Questions about a VH/VL binder for the terminal repeat-encoded protein

How can one antibody surface suit a site that sets acids, bases and broad aromatic rings side by side? The target is the terminal repeat-encoded protein, or perhaps one domain of it. Its site joins strands, which offer backbone polar groups as well as side chains, to helices carrying both charged and greasy residues. Each binder side chain must therefore match its neighbors in charge, polarity and size.

Structures and outcomes alike are computed: each verdict on binding comes from scoring the interface in a predicted structure, and nothing here is measured.

Target sequence: MIKERITNILKRMTFEYFKVTEIDNNLPDMVEAEITNMITKQKHYIYFPYDMLERWYSYQNLKYNLVKEYILNNISEDYYSLKEDVWSNK

Starting design, VH then VL: VH: QVQLVQSGAEVKKPGASVKVSCKASGYFFTFHVFVWVRQAPGQGLEWMGDLFSFLDETFYSENFKGRVTMTRDTSTSTVYMELSSLRSEDTAVYYCARDLEYTSSFSHWGQGTLVTVSS VL: DIQMTQSPSSLSASVGDRVTITCQASQDIYRRLSWYQQKPGKAPKLLIYYAKRLKDGVPSRFSGSGSGQDYTLTISSLQPEDFATYYCLQGRESPRTFGQGTKLEIK

The two are predicted to dock like this:
Amino acid sequence: MIKERITNILKRMTFEYFKVTEIDNNLPDMVEAEITNMITKQKHYIYFPYDMLERWYSYQNLKYNLVKEYILNNISEDYYSLKEDVWSNK
Amino acid sequence: QVQLVQSGAEVKKPGASVKVSCKASGYFFTFHVFVWVRQAPGQGLEWMGDLFSFLDETFYSENFKGRVTMTRDTSTSTVYMELSSLRSEDTAVYYCARDLEYTSSFSHWGQGTLVTVSS
Amino acid sequence: DIQMTQSPSSLSASVGDRVTITCQASQDIYRRLSWYQQKPGKAPKLLIYYAKRLKDGVPSRFSGSGSGQDYTLTISSLQPEDFATYYCLQGRESPRTFGQGTKLEIK
Repeated sequence: MIKERITNILKRMTFEYFKVTEIDNNLPDMVEAEITNMITKQKHYIYFPYDMLERWYSYQNLKYNLVKEYILNNISEDYYSLKEDVWSNK
Repeated sequence: QVQLVQSGAEVKKPGASVKVSCKASGYFFTFHVFVWVRQAPGQGLEWMGDLFSFLDETFYSENFKGRVTMTRDTSTSTVYMELSSLRSEDTAVYYCARDLEYTSSFSHWGQGTLVTVSS
Repeated sequence: DIQMTQSPSSLSASVGDRVTITCQASQDIYRRLSWYQQKPGKAPKLLIYYAKRLKDGVPSRFSGSGSGQDYTLTISSLQPEDFATYYCLQGRESPRTFGQGTKLEIK
């Protein structure tokens, strides 16, 4: 099922400086992922509605990289700003 | 970082069409859900439609009865809203917005484009 | 279509006051509700998403709550920059619908 597929992908998801710290798959029509900036402890809440996931699946498989790009898009200001600060201070 | 920059103000006559552009800067244009919202002078916000950039799908408010068309150009990271058969009541500020989470969380908004329809 | 009834339509308050604004949906929207602040001549600004999640950079004096059909935005201690018009938006189904707005004015 799409719920289990997204949950399993999120459990394995890794980022530089960020972590999936909580997954709530008990919501009535979506999965919620909590993504934490491990440097600043800022939290991001990313939502995966089942109707969106079913449409994605009908065009291409729901895969790790597709989900990762969706998350990166949602946290992009924090993610790329943090990487810029880390590298520019060197 | 992420910015939505809209085309400038327009003055149109009734019966004409207007095409407003919204250029997105930043990451992953392909996953953006773009939303068009308008606001008549002194009035509240009105949803006009969505463009799902990833799937190239559009959903329009029935209030516009097929007068609205939303398109995209992925090579320039730009979306467009065209409203035809303009009427004086279409005078409004037109906003594009970005909905990243499909839960109607419009995290980024363009600056707005004033469209004035006058005879 | 889901109707959103926002109340009050306008509100006068003083700096330091606790302010509450409510939105009632015509049916369950499963917390798919967001709150926006708009100042004259400016685009709306997202404050709260998924009924209770504070957008990054929004002051902690703003909070959201609710479920089902009834949702509330609270400002715990009003500041001068908080005088604006506030809107809720349901995103449970198309057409997406805004509340009619609440104008918050200085007393």

Residues are numbered sequentially along each chain. In the starting model, VH covers mainly the helices and reaches the strands through CDR-H3, while VL covers the strands and the loop around target Asp29. Each step below is tried on the current lead, the best design so far.

What happens when VH Leu55Tyr in CDR-H2 is combined with VH Glu101Asn in CDR-H3?

Prediction: The pair is predicted to bind better than the start and becomes the current lead. Leu55 touches target Arg55 and Tyr59; Tyr55 keeps both and adds contact and a hydrogen bond with Trp56. Glu101 rests on Asn74, whereas the Asn101 side chain hydrogen-bonds to the backbone of Tyr45 and Tyr47. A likely reason is that neutral, polar Asn suits this exposed strand backbone, though the two swaps are not separated.

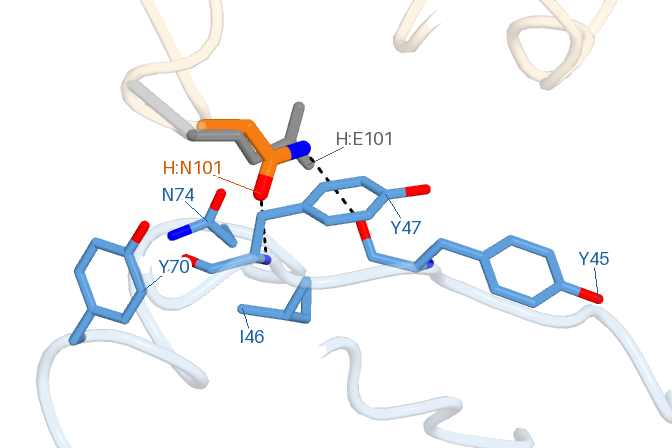
VH Glu101Asn near target Tyr45, Tyr47 and Asn74, with the old side chain gray, the new one orange and target residues blue. Throughout, dashed lines are the polar contacts of just the one model drawn; the description keeps to bonds found in a majority of the models.

What do VH Phe28Asn in CDR-H1 and VH Ser104Ile and Phe106Ile in CDR-H3 do together?

Prediction: Predicted affinity increases, and all three swaps join the current lead. Position 28 has no steady contact before, and Asn28 only grazes Glu69 and Asn73. Ser104 also lacks a partner, but Ile104 meets Met30 and Tyr47. Residue 106 touches nothing steadily in either form. The new greasy contact at 104 may help, although nothing isolates it from its companions.

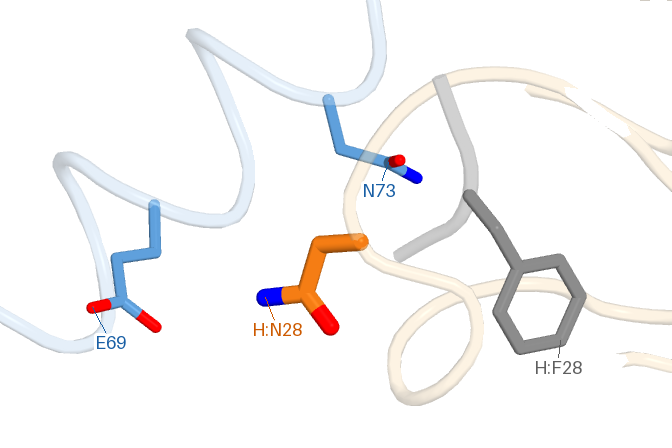
VH Phe28Asn beside target Glu69 and Asn73.

How does the lead respond to VH Glu57Ser in CDR-H2 with VH Arg98Pro and Tyr102Phe in CDR-H3?

Prediction: This trio is predicted to bind worse, so the lead stands. Glu57 forms a salt bridge with target Arg55, and Ser57 makes no steady contact. Arg98 hydrogen-bonds to Asn73, which Pro98 does not. Phe102 keeps Pro49 and Met52 and adds Trp56 and Tyr70. Losing the acid that pairs with Arg55 is a plausible cost, but the swaps arrive together.

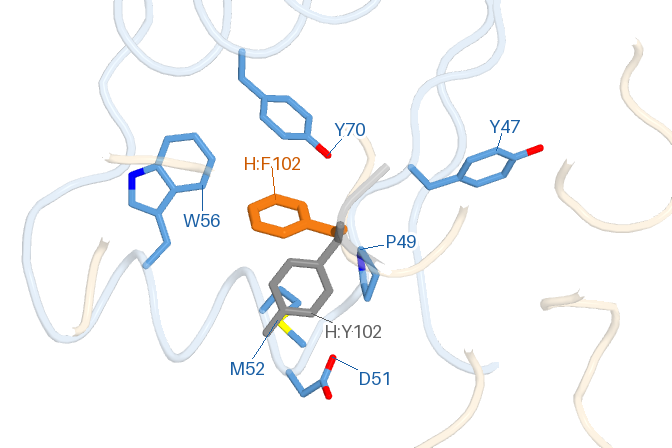
VH Tyr102Phe among target Pro49, Met52, Trp56 and Tyr70.

Can VH Tyr27Phe and Phe31Leu in CDR-H1 be combined with VH Asn101His in CDR-H3?

Prediction: Predicted affinity is about level, and the swaps are not carried forward. Phe27 gives up Ser76 and Tyr80. Leu31 keeps Glu69 but loses Leu66 and Asn73. His101 still hydrogen-bonds to the backbone of Tyr45, though no longer to that of Tyr47, and bonds to Asn74. Meanwhile, VH Asn28 gains a hydrogen bond to Glu69. These gains and losses may roughly cancel.

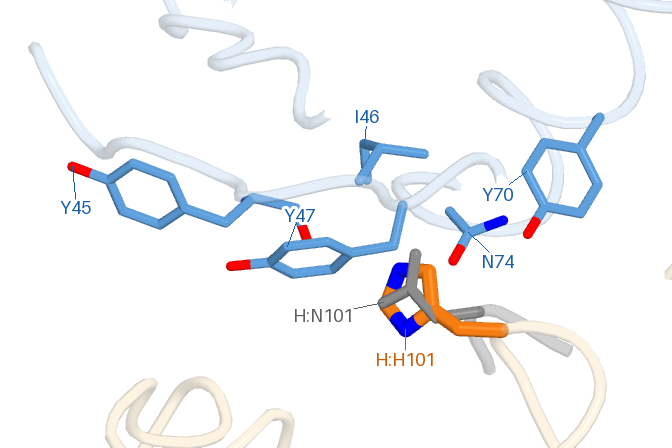
VH Asn101His near target Tyr45, Tyr47 and Asn74.

What follows from VH Phe31Arg in CDR-H1 with VL Tyr50Leu and Asp56Asn in CDR-L2?

Prediction: The combination is predicted to bind far worse, and the lead is unchanged. Arg31 gains a salt bridge with Glu69 and keeps Asn73, but loses Leu66. Leu50 keeps Met30 and Tyr47 while dropping Leu27. Asp56 hydrogen-bonds to Gln42; Asn56 hardly reaches it. One possible reason is that a charged side chain at VH 31 suits the greasy part of this patch poorly, but the blame cannot be divided.

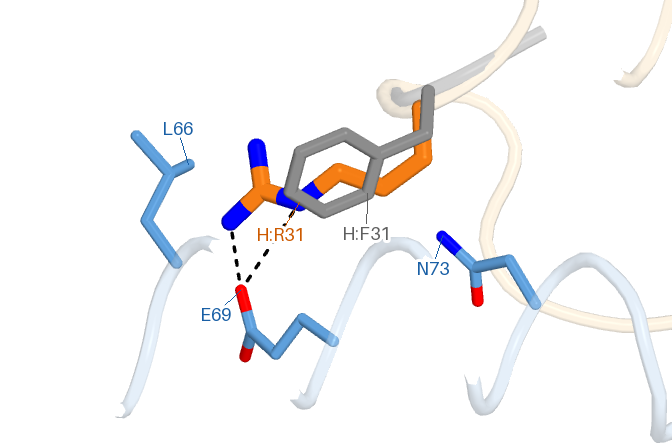
VH Phe31Arg near target Leu66, Glu69 and Asn73.

What is the effect of VH Val33Ile in CDR-H1, VL Arg31Ser in CDR-L1 and VL Arg92Lys in CDR-L3?

Prediction: Predicted affinity increases, and the trio enters the current lead. Yet the contacts do not explain why. VH 33 has no steady partner in either form. VL Arg31 is only marginally near Leu27, and Ser31 lacks even that. Lys92 retains the positive charge of Arg92 and stays just as loosely placed near Asp29. Elsewhere VH Asn28 gains a hydrogen bond to Glu69, while VH Tyr55 loses its contact with the Trp56 side chain.

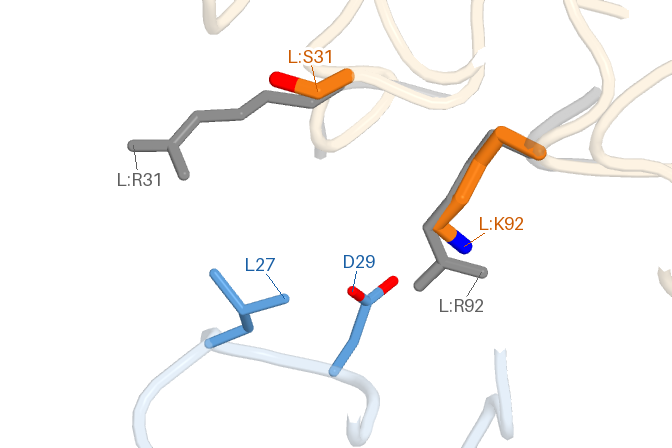
VL Arg92Lys and Arg31Ser near target Leu27 and Asp29.

Does the lead change with VH Tyr55Trp in CDR-H2 and VH Tyr102Leu in CDR-H3?

Prediction: There is next to no predicted change, and the lead is kept as it was. Tyr55 touches Arg55 and Tyr59 and hydrogen-bonds to the backbone of Trp56. Trp55 loses that bond but meets the Trp56 side chain. Leu102 retains Pro49 and Met52 and adds Trp56 and Tyr70. The extra nonpolar contact may offset the lost hydrogen bond.

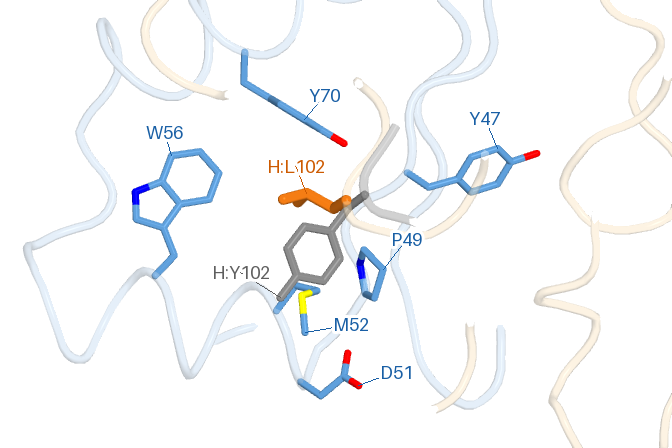
VH Tyr102Leu among target Pro49, Met52, Trp56 and Tyr70.

What if VH Thr30Val in CDR-H1 is joined by VL Tyr49Lys in the framework and VL Arg53Tyr in CDR-L2?

Prediction: Predicted affinity decreases greatly, and none of the three is adopted. Val30 loses the hydrogen bond that Thr30 makes to Glu69. Tyr49 lies against Tyr45 and Tyr47, and Lys49 scarcely meets them. Tyr53 still contacts Tyr45 and Tyr47, but holds Glu32 by a hydrogen bond instead of a salt bridge. Replacing an aromatic ring with a charged chain at 49 is a probable part of the cost, not a proven one.

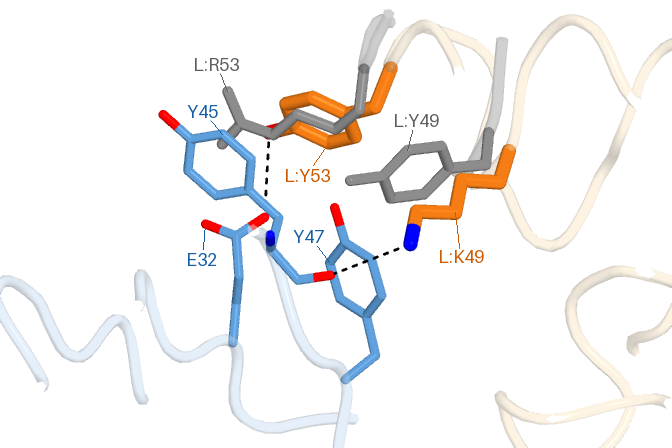
VL Arg53Tyr and Tyr49Lys near target Glu32, Tyr45 and Tyr47.

How does the design fare with VH Phe59Ile in CDR-H2, VL Arg32Glu in CDR-L1 and VL Tyr50Asn in CDR-L2?

Prediction: It is predicted to bind far worse, and the lead remains. The variant's placement is too uncertain for new contacts to be read. In the lead, VL Arg32 forms salt bridges with Asp29 and Asp51 and touches Met30 and Pro49. VL Tyr50 covers Leu27, Met30 and Tyr47, while VH Phe59 lies only loosely near Arg55. Glu32 would put a negative charge beside two target acids, a likely source of repulsion.

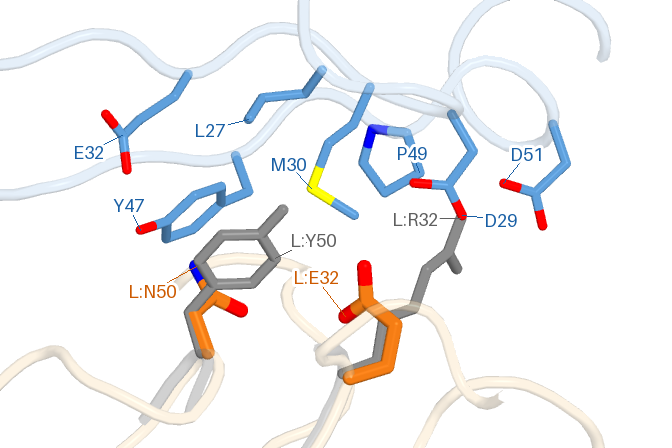
VL Arg32Glu and Tyr50Asn, laid onto the earlier design's pose, near target Asp29, Met30, Tyr47 and Asp51.

What comes of VH Phe54Leu in CDR-H2, VH Asn101Gln in CDR-H3 and VL Arg32Trp in CDR-L1?

Prediction: Predicted affinity stays about the same, and the lead is not replaced. Leu54 keeps Tyr59 and gains Arg55, but gives up Trp56, Gln60 and Leu66. Trp32 loses both salt bridges, keeping a hydrogen bond to Asp29 and contact with Met30 and Pro49. Gln101 still hydrogen-bonds to the backbone of Tyr45 and Tyr47, perhaps because it is polar and neutral like Asn.

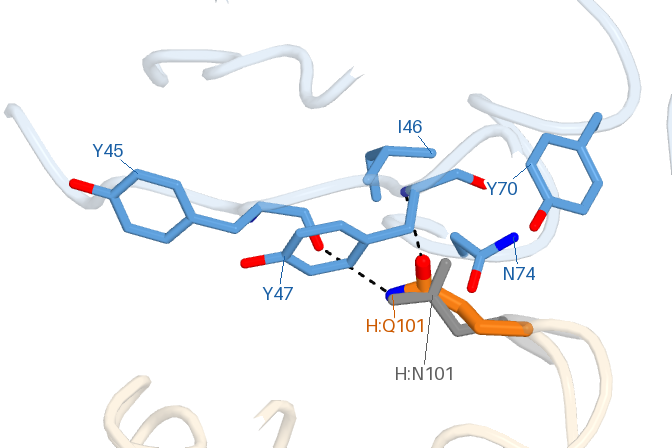
VH Asn101Gln near target Tyr45, Tyr47 and Asn74.

What do VH Thr30Ser in CDR-H1, VH Tyr55Phe in CDR-H2 and VH Ile104Pro in CDR-H3 produce?

Prediction: The trio is predicted to bind worse, leaving the lead in place. Ser30 lacks Thr30's hydrogen bond to Glu69. Phe55 gains the Trp56 side chain but loses the bond to its backbone. Pro104 no longer meets Tyr47, and Asn101 loses its bonds to the strand backbone. The missing greasy contact at 104 is one plausible cost among several.

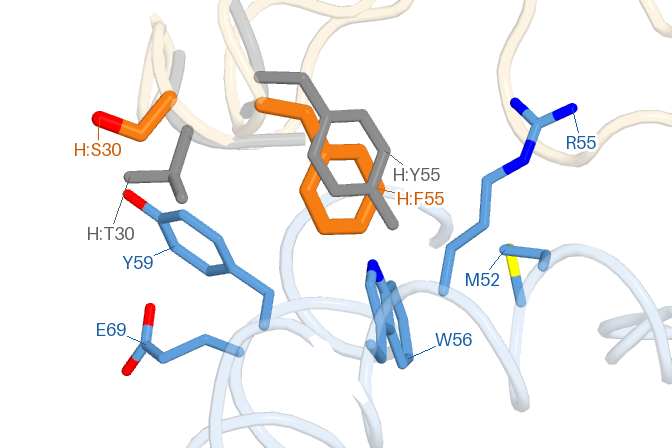
VH Tyr55Phe and Thr30Ser near target Arg55, Trp56, Tyr59 and Glu69.

How does VL Arg32Trp in CDR-L1 behave alongside VL Glu93Ser in CDR-L3?

Prediction: Predicted affinity decreases, and neither swap is kept. Trp32 again keeps a hydrogen bond to Asp29 and its contact with Met30 and Pro49, without the salt bridges to Asp29 and Asp51. VL Lys92 now pairs with Asp29. Position 93 has no steady contact before or after. Trp's lack of positive charge may matter, but the same swap sits in an earlier combination that holds level, so the cause stays open.

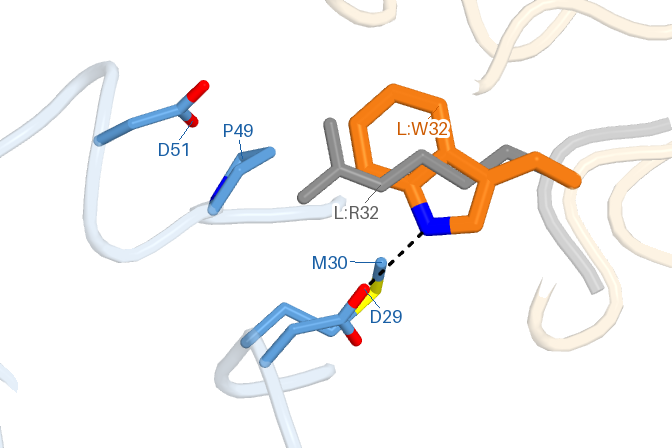
VL Arg32Trp near target Asp29, Met30, Pro49 and Asp51.

What about VH Leu100Ile in CDR-H3, VL Arg32Tyr in CDR-L1 and VL Asp56Gly in CDR-L2?

Prediction: This set is predicted to bind worse, and the lead holds. Ile100 keeps Leu100's contact with Asn74 and its backbone hydrogen bond there. Tyr32 hydrogen-bonds to Asp29 and touches Met30, but loses both salt bridges and Pro49. Gly56 all but loses Gln42, presumably because it has no side chain to offer. The separate costs remain unknown.

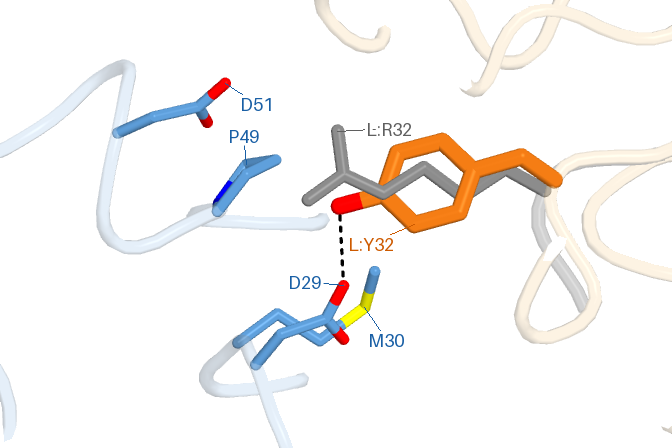
VL Arg32Tyr near target Asp29, Met30, Pro49 and Asp51.

Do VH Asn28Ser in CDR-H1 and VH Tyr102Gln in CDR-H3 suit the lead?

Prediction: Predicted affinity decreases, so both are set aside. The contacts explain little of this. Ser28 keeps the hydrogen bond to Glu69, and Gln102 keeps Pro49 and Met52 while adding Tyr70. VH Asn101 gains a hydrogen bond to Tyr70 but loses contact with the Tyr47 side chain. Polar Gln against nonpolar Pro49 and Met52 is a possible mismatch.

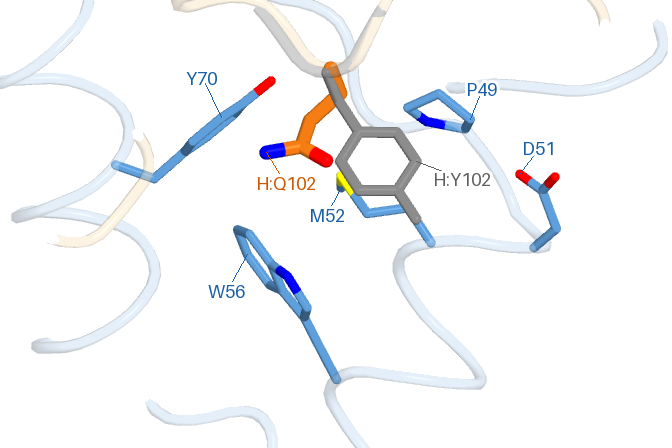
VH Tyr102Gln near target Pro49, Met52, Trp56 and Tyr70.

What results from VH Phe31Tyr in CDR-H1, VH Tyr55Asp in CDR-H2 and VH Leu100Ile in CDR-H3?

Prediction: The design is predicted to bind worse, and the lead stays put. Tyr31 keeps Trp56, Leu66 and Glu69 but drops Tyr70. Asp55 forms a salt bridge with Arg55, yet loses Tyr59 and the hydrogen bond to the Trp56 backbone. Ile100 contacts Asn74 just as Leu100 does. Perhaps the new charge pair does not repay the loss of the ring at 55.

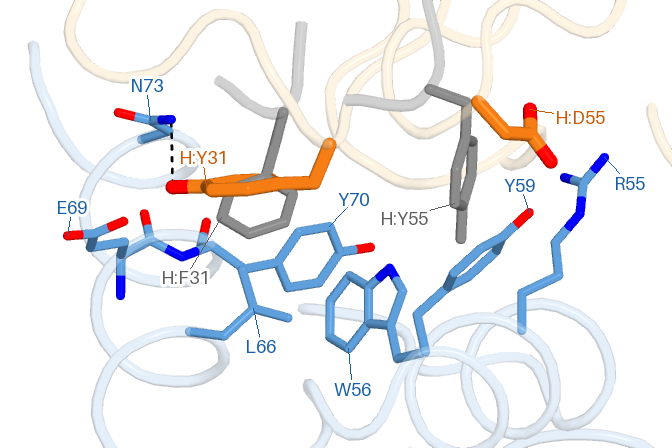
VH Phe31Tyr and Tyr55Asp near target Arg55, Trp56, Tyr59, Leu66 and Tyr70.

How do VH Phe54Tyr in CDR-H2, VL Arg32Lys in CDR-L1 and VL Tyr49Glu in the framework perform?

Prediction: Together they are predicted to bind far worse, and the lead is retained. Tyr54 keeps Leu66 and bonds to Asn61, but leaves Trp56, Tyr59 and Gln60. Lys32 keeps its salt bridge with Asp29 but loses Asp51 and Pro49. Glu49 holds Tyr47 and loses Tyr45. A charged side chain again replaces the ring at VL 49, which may contribute to the drop.

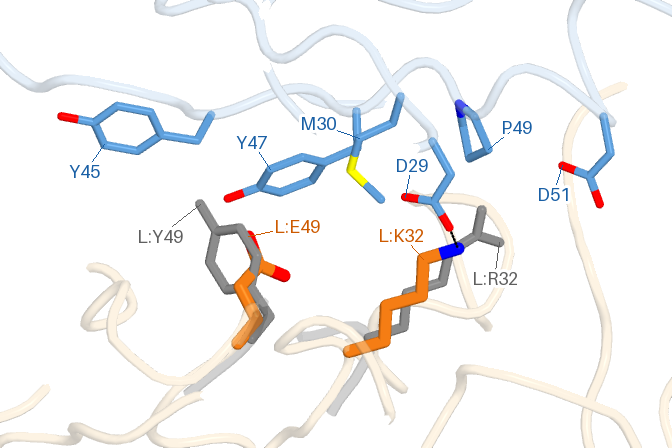
VL Arg32Lys and Tyr49Glu near target Asp29, Tyr45, Tyr47 and Asp51.

What does the lead make of VH Phe31Lys in CDR-H1 with VL Tyr50Leu and Arg53Lys in CDR-L2?

Prediction: Predicted affinity falls sharply, and the swaps are rejected. Lys31 touches Glu69 and Asn73 but abandons Trp56, Leu66 and Tyr70. Leu50 loses Leu27. Lys53 preserves the salt bridge with Glu32 and contact with Tyr47, but not the contact with Tyr45 or the hydrogen bond to Tyr47. Charged Lys is probably a poor stand-in for Phe beside Trp56 and Leu66, though its share is not isolated.

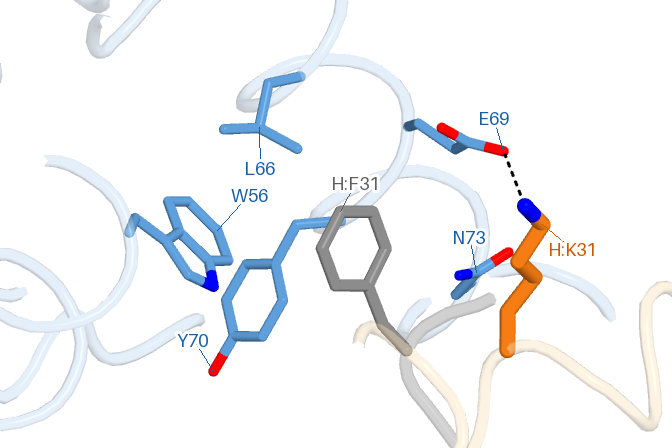
VH Phe31Lys near target Trp56, Leu66, Glu69 and Tyr70.

Which design is the overall best? It is the lead carrying VH Phe28Asn, Val33Ile, Leu55Tyr, Glu101Asn, Ser104Ile and Phe106Ile, with VL Arg31Ser and Arg92Lys. It is predicted to bind far better than the start.

Best design, VH then VL: VH: QVQLVQSGAEVKKPGASVKVSCKASGYNFTFHIFVWVRQAPGQGLEWMGDLFSFYDETFYSENFKGRVTMTRDTSTSTVYMELSSLRSEDTAVYYCARDLNYTISISHWGQGTLVTVSS VL: DIQMTQSPSSLSASVGDRVTITCQASQDIYSRLSWYQQKPGKAPKLLIYYAKRLKDGVPSRFSGSGSGQDYTLTISSLQPEDFATYYCLQGKESPRTFGQGTKLEIK

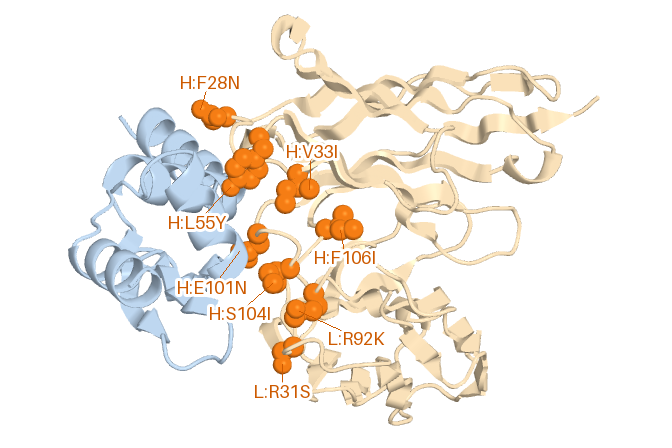
The whole final complex, with the target pale blue, the binder pale orange and the side chains that differ from the start shown as orange spheres.

What, then, does this target want from a binder? On VH, the predictions favor a nonpolar side chain at 31 and Phe or Leu at 54, facing Trp56, Tyr59 and Leu66. They favor a large aromatic at 55, where Tyr or Trp fares better than Phe or Asp in the combinations tried. A neutral polar residue suits 101: Asn, Gln and His all keep a bond to the strand backbone. Ile at 104 looks preferable to Ser or Pro, and Glu57 is worth keeping opposite Arg55.

On VL, the predictions favor Tyr at 49 and 50 against the strand, Arg at 32 and 53 facing target acids, and Asp at 56 beside Gln42. Trp at 32 gives mixed results. The patterns to avoid are charge at VH 31 or VL 49 and an acid at VL 32. Every step changes several residues at once, so these remain leanings, not isolated effects.